# Designing a minibinder for ribosomal protein uL24

The target is bacterial uL24, a protein of the large ribosomal subunit.

Target sequence: MAKTHVKKGDMVYILNGKDGGKKGKVLSVIPSDGKVLVEGVNIVSKHVKPNPAKGLNEGGIIHQEAPIYVGKVMLICKHCGKPTKVGKKLMDDGSKARVCKKCDSVIDIIGEGKE

Its site combines a hydrophobic patch, exposed backbone and several lysines. The binder, 90 residues long, meets it mainly with its first two helices.

Starting binder: PSEAETRDAAETMIDIADHQMDAIRDVIENEPNLYKEYRQIARDNIANLNRHIAMAKAGKAAGGDFDFHIRTMKNQKAMTIRLLRILMAK

All structures and binding effects here are computed, not measured, and may be mistaken. Each variant is made from the working design, the best so far, and compared with it. Residues belong to the binder unless marked as the target's.

## The hydrophobic patch and its surroundings

Q: In helix 1, I16 rests on target Y13 and L15, A23 grazes target G71, and R25 has no steady partner. Would you call I16->M + A23->M + R25->M a stronger or weaker binder?

A: Stronger, by prediction, and it becomes the working design. M16 keeps both contacts and adds target M74, while M23 settles against target G71. Longer side chains probably fill the interface better, though no single swap can be credited.

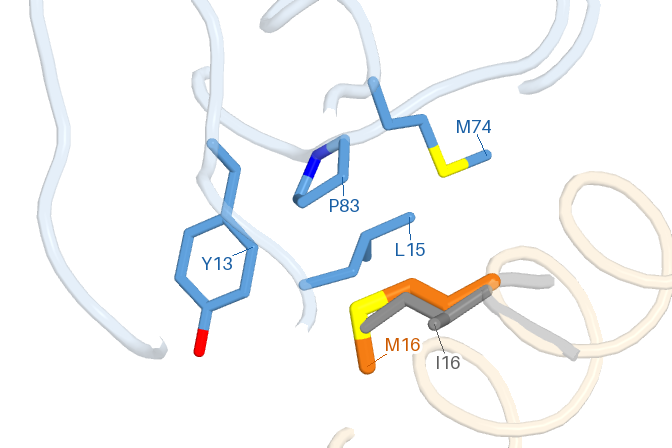
I16->M beside target Y13, L15, M74 and P83, with the old side chain gray, the new one orange and target residues blue. Throughout, dashed lines are the polar contacts of just the one model drawn; a bond that most other predictions lack is treated as absent in the text.

Q: In helix 1, D8 forms a salt bridge with target K82, and E11 has no lasting contact. How does D8->Y + E11->R alter the interaction?

A: The predicted interaction is greatly diminished, and the binder cannot be placed reliably. Removing two acids and adding a base probably suits this lysine-rich edge poorly.

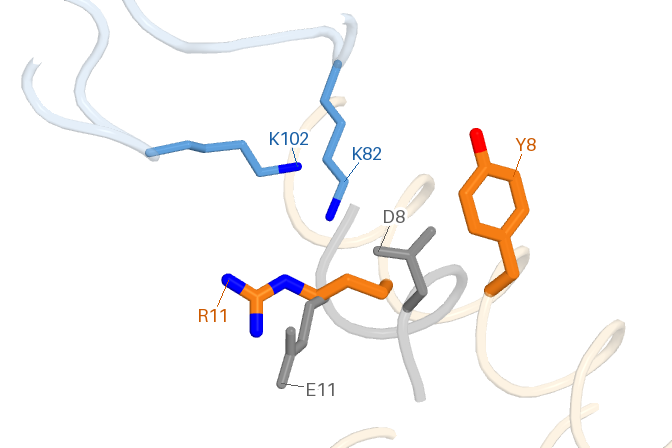
D8->Y + E11->R with target K82 and K102.

Q: D8 pairs with target K82, while Q20, also in helix 1, lies against target L15 and hydrogen-bonds to target N16 and the target's G71 backbone. How should D8->E + Q20->Y rank?

A: Far below the working design in predicted binding, with no dependable placement. Glutamate keeps the charge, so suspicion falls more on the bulky tyrosine, which may not reproduce glutamine's hydrogen bonds.

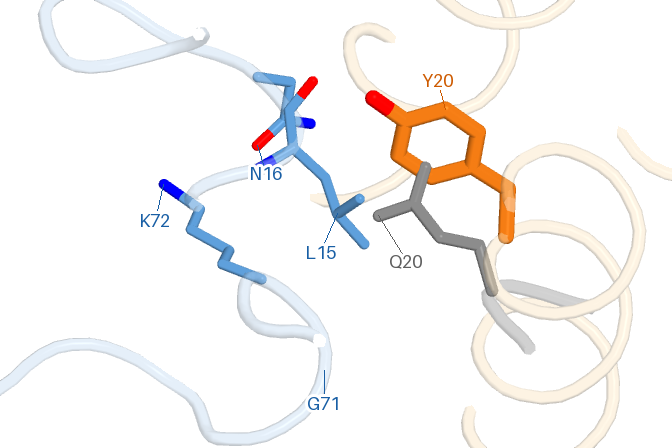
Q20->Y with target L15, N16, G71 and K72.

Q: D18 in helix 1 brushes target K85, and I41 in helix 2 leans on target K72. Any binding penalty from D18->N + I41->K?

A: Yes, a large predicted penalty, and the bound arrangement is uncertain. Both swaps make the binder more positive beside target lysines, which plausibly costs attraction and adds repulsion.

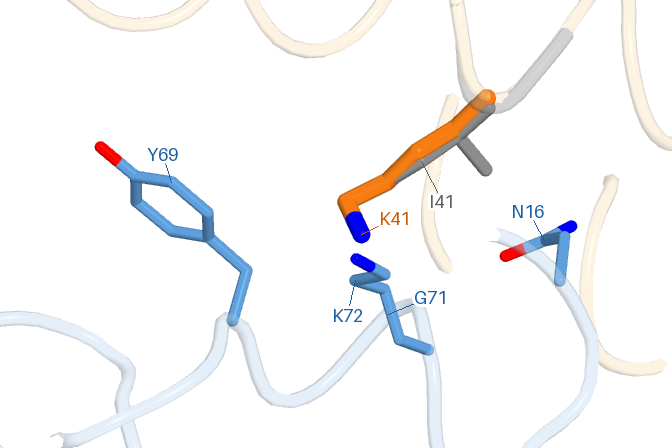
I41->K, overlaid on the earlier design's pose, with target N16, Y69, G71 and K72.

Q: M16 covers target Y13, L15 and M74, whereas T6 (helix 1) and P32 (helix 2) have no steady partners. Is binding lower or higher after T6->V + M16->I + P32->S?

A: Lower, as modelled. I16 keeps target Y13 and L15 but loses target M74, while V6 and S32 stay unengaged. The lost contact may outweigh a new one between M23 and target V70, though the other swaps could act through the fold.

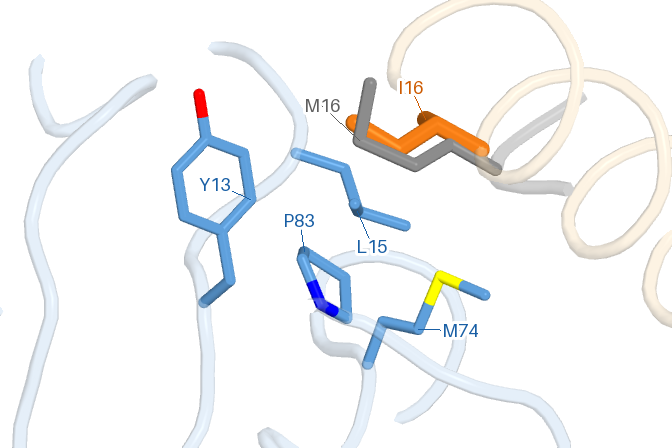
M16->I with target Y13, L15, M74 and P83.

## Salt bridges and polar contacts

Q: Along helix 1, D8 and D22 form salt bridges with target K82 and K85, respectively. Could you help me understand how D8->E + D22->G affects recognition?

A: Predicted recognition suffers badly, and no clear binding mode emerges. Glycine removes a charge and tends to loosen helices, either of which could matter. The longer acid at position 8 may also contribute.

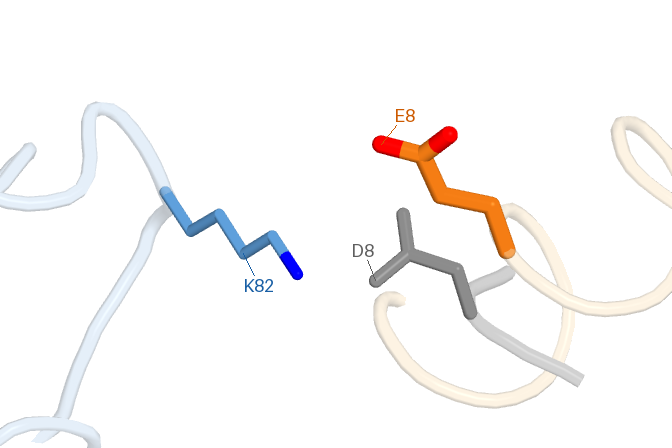
D8->E with target K82.

Q: H19 in helix 1 nestles against target H5 and M74, hydrogen-bonding to that histidine and the target's V73 backbone. D26 skims target K3, and D44 in helix 2 meets target N16. Would H19->T + D26->I + D44->Y make a stronger or weaker binder?

A: Much weaker, by prediction, with no trustworthy pose. Threonine is probably too short to replace histidine's network, although two acids also disappear.

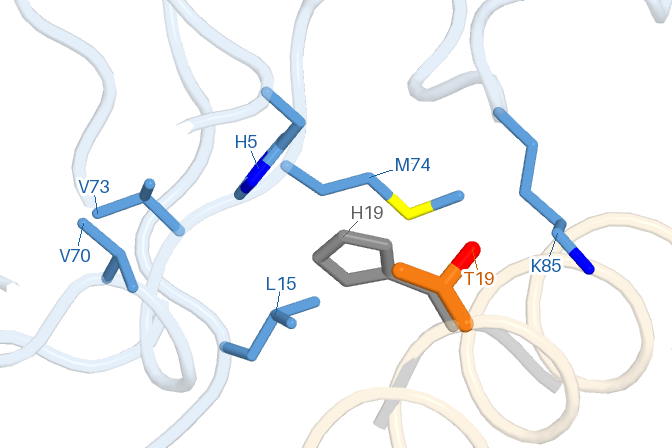
H19->T, overlaid on the earlier design's pose, with target H5, L15, V70, V73, M74 and K85.

Q: In helix 2, E37 lies against target Y69 and N48 just reaches target L15. What does E37->Y + N48->W do to the interaction?

A: The computed interaction is sharply diminished, leaving the new contacts unknown. Two large rings may crowd this side of the interface, and a negative charge is lost.

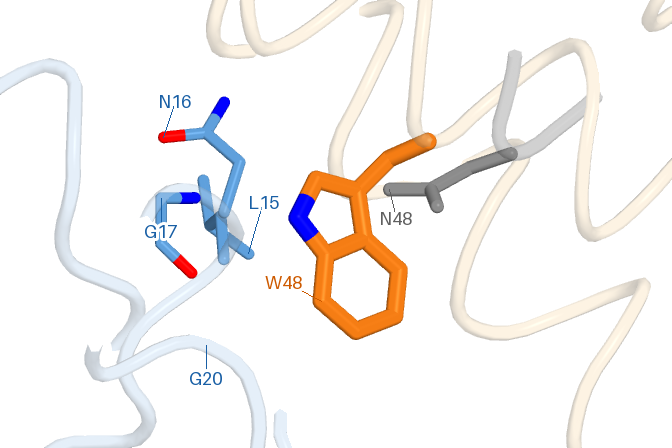
N48->W with target L15, N16, G17 and G20.

Q: D15 in helix 1 makes a salt bridge with target K102, and D18 grazes target K85. Where does D15->F + D18->N rank against the working design?

A: Far below it in the predictions, without a settled position on the target. Neutralising two acids that face lysines likely removes useful attraction.

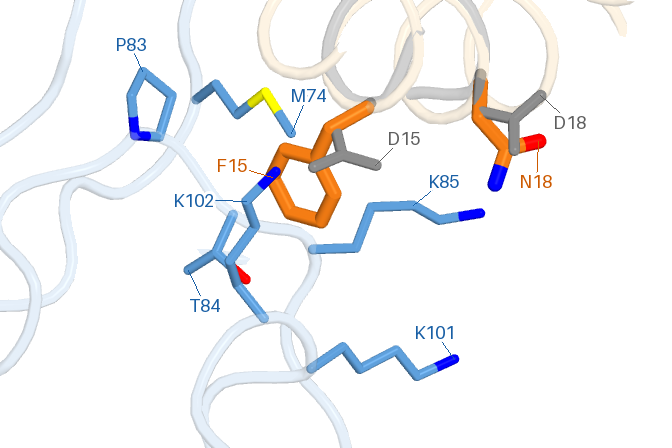
D15->F + D18->N, overlaid on the earlier design's pose, with target M74, P83, T84, K85, K101 and K102.

## Packing along both helices

Q: M16 contacts target Y13, L15 and M74, while N50 in helix 2 has no regular partner. Any binding penalty from M16->I + N50->D?

A: Essentially none is predicted, and no bonus either, so the working design stays. Here I16 reaches all three target residues, and D50 remains free. Covering target M74 may matter more than which side chain does it, though the added acid could mask a cost.

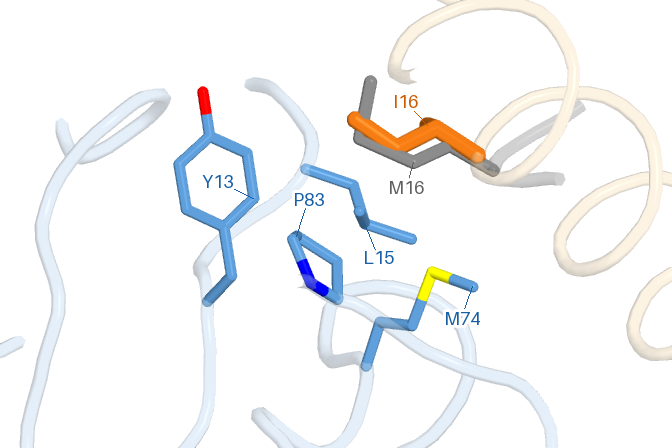
M16->I with target Y13, L15, M74 and P83.

Q: T12 in helix 1 currently lacks a steady contact, M16 sits on the hydrophobic patch, and L34 in helix 2 brushes target Y69. Is binding lower or higher after T12->I + M16->I + L34->S?

A: Predicted binding is far lower, with no reliable placement. Earlier variants carrying M16->I lose much less, if anything, which points to the other swaps or the combination. Their sparse contacts do not explain so large a drop.

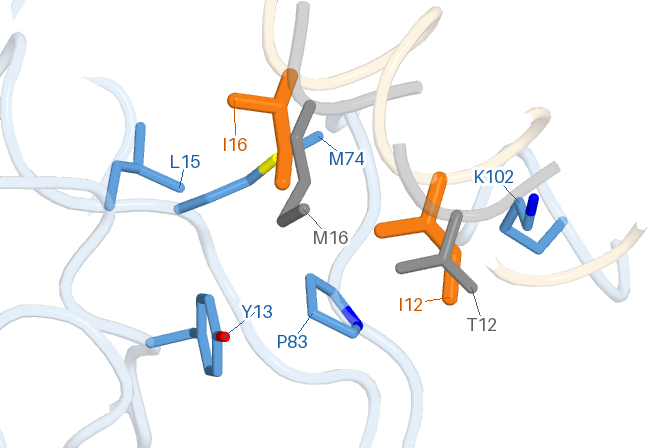
M16->I + T12->I with target Y13, L15, M74, P83 and K102.

Q: Y38 in helix 2 presses on target Y69 and G71 and hydrogen-bonds to the latter's backbone, while T12 is unengaged. I wonder, how does T12->Y + Y38->S affect recognition?

A: Modelled recognition suffers severely, and the complex is poorly defined. Serine probably cannot supply the ring's packing or reach. However, this variant and the previous one both replace T12, so that position may matter too.

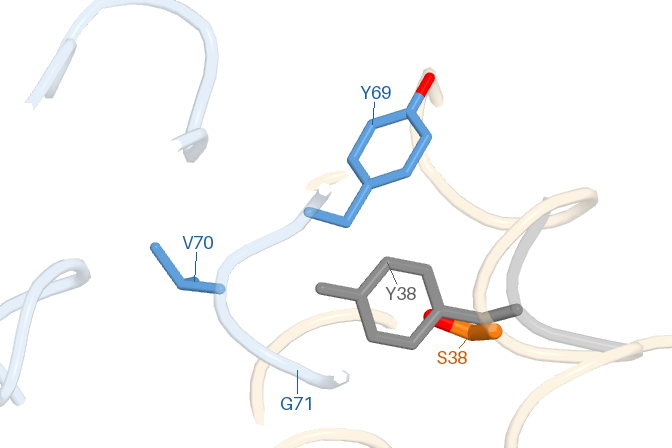
Y38->S, overlaid on the earlier design's pose, with target Y69, V70 and G71.

## Helix 2 and the loop around target N16

Q: N45 in helix 2 lightly touches target N16, and N75 in helix 3 has no steady contact. Would you call N45->Q + N75->R a stronger or weaker binder?

A: Stronger, as computed, and both swaps carry forward. Q45 still only grazes target N16 and R75 finds no partner, so the contacts do not explain the gain.

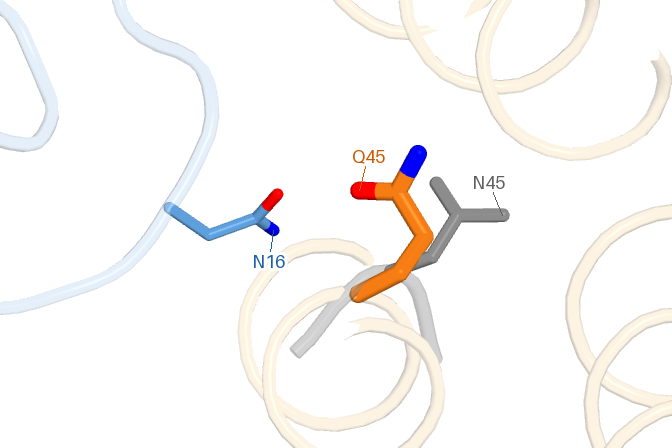
N45->Q with target N16.

Q: D18 now forms a salt bridge with target K85, E37 rests on target Y69, and Q45 skims target N16. How does D18->E + E37->M + Q45->T alter the interaction?

A: It is heavily diminished in the prediction, with no convincing pose. A shifted salt bridge, the lost charge at position 37, or threonine's short, branched shape in a helix could each contribute.

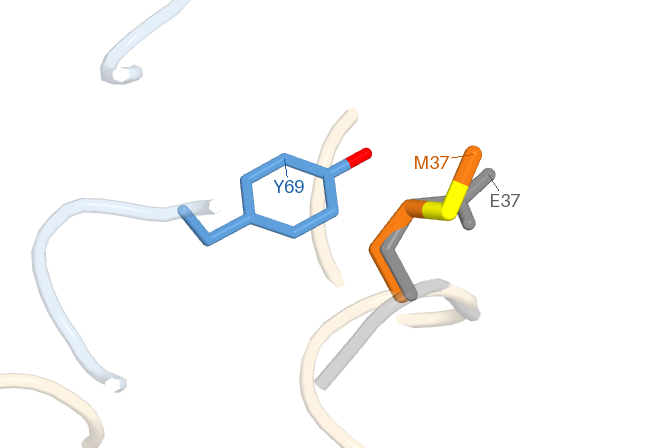
E37->M with target Y69.

Q: In helix 2, N48 now hydrogen-bonds to the target's L15 backbone, while A56 and K57 lack steady partners. How should N48->L + A56->V + K57->E rank?

A: Above the working design in predicted binding, and it takes over. L48 only brushes target L15, V56 and E57 stay unengaged, and Q45 gains a hydrogen bond to target N16. That bond may help, as may extra negative charge near a basic target.

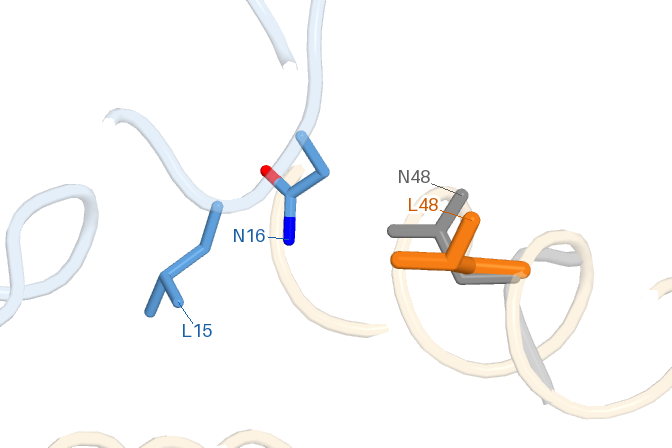
N48->L with target L15 and N16.

Q: M16 now spans target Y13, L15, M74 and P83, and Q45 hydrogen-bonds to target N16. Any binding penalty from M16->I + Q45->L?

A: Yes, a predicted penalty. I16 holds only target Y13 and L15, and L45 merely grazes target N16. Reduced packing and the lost hydrogen bond are both plausible causes.

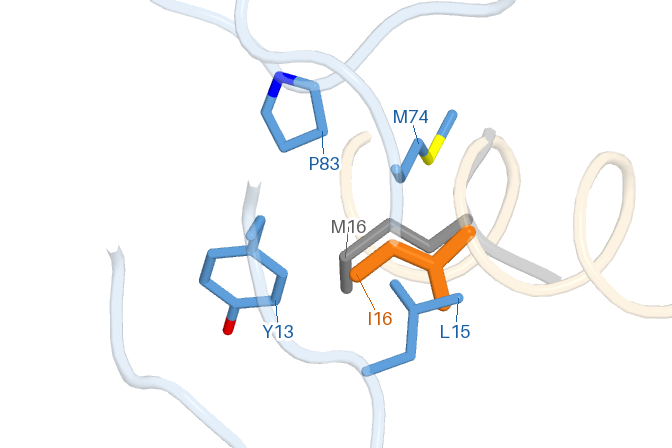
M16->I with target Y13, L15, M74 and P83.

Q: D22 pairs with target K85, D26 skims target A2 and K3, and L48 brushes target L15. Is binding lower or higher after D22->L + D26->A + L48->E?

A: Much lower, by prediction, and the binder's position is unresolved. As with D22->G, the lost salt bridge is a likely factor, though an acid beside target L15 may also fit poorly.

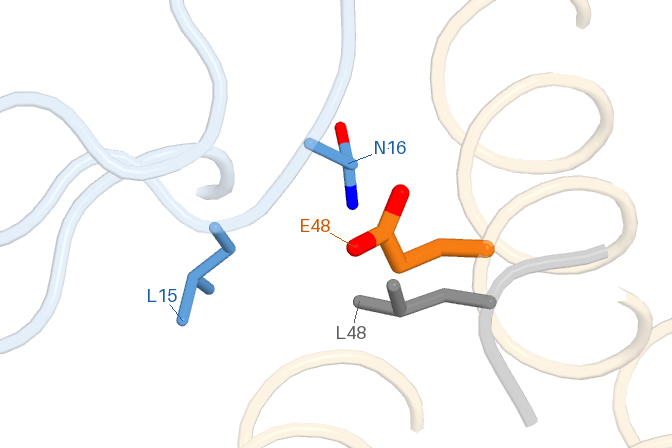
L48->E with target L15 and N16.

## The whole interface

The best design carries I16->M + A23->M + R25->M + N45->Q + N48->L + A56->V + K57->E + N75->R. It is predicted to bind far better than the start, and its interface is modelled with confidence.

Final binder: PSEAETRDAAETMIDMADHQMDMIMDVIENEPNLYKEYRQIARDQIALLNRHIAMVEAGKAAGGDFDFHIRTMKRQKAMTIRLLRILMAK

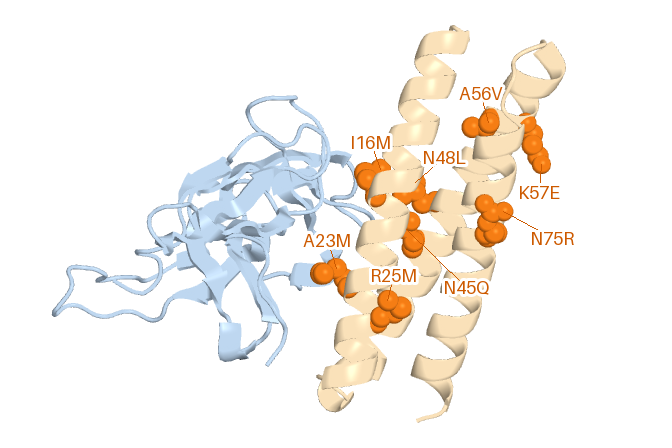
The final complex, with the target pale blue, the binder pale orange and side chains that differ from the start as orange spheres.

The predictions favor a long, flexible hydrophobic side chain at position 16, covering target Y13, L15, M74 and P83, with M23 against target G71. Acids at positions 8, 15 and 22 pair with target K82, K102 and K85, respectively. H19, Q20 and Y38 combine packing with hydrogen bonds to the target's backbone, while the amide of Q45 bonds to target N16. Around them, E31 holds the target's N-terminus, T12 meets target P83, L34 and E37 rest on target Y69, I41 on target K72, and D44 on target N16.

Because the swaps come in groups, rules for single positions remain inferences. Still, the predictions argue against removing acids or adding bases near the target's lysines, shrinking H19 or Y38, and placing large rings at positions 20 or 48.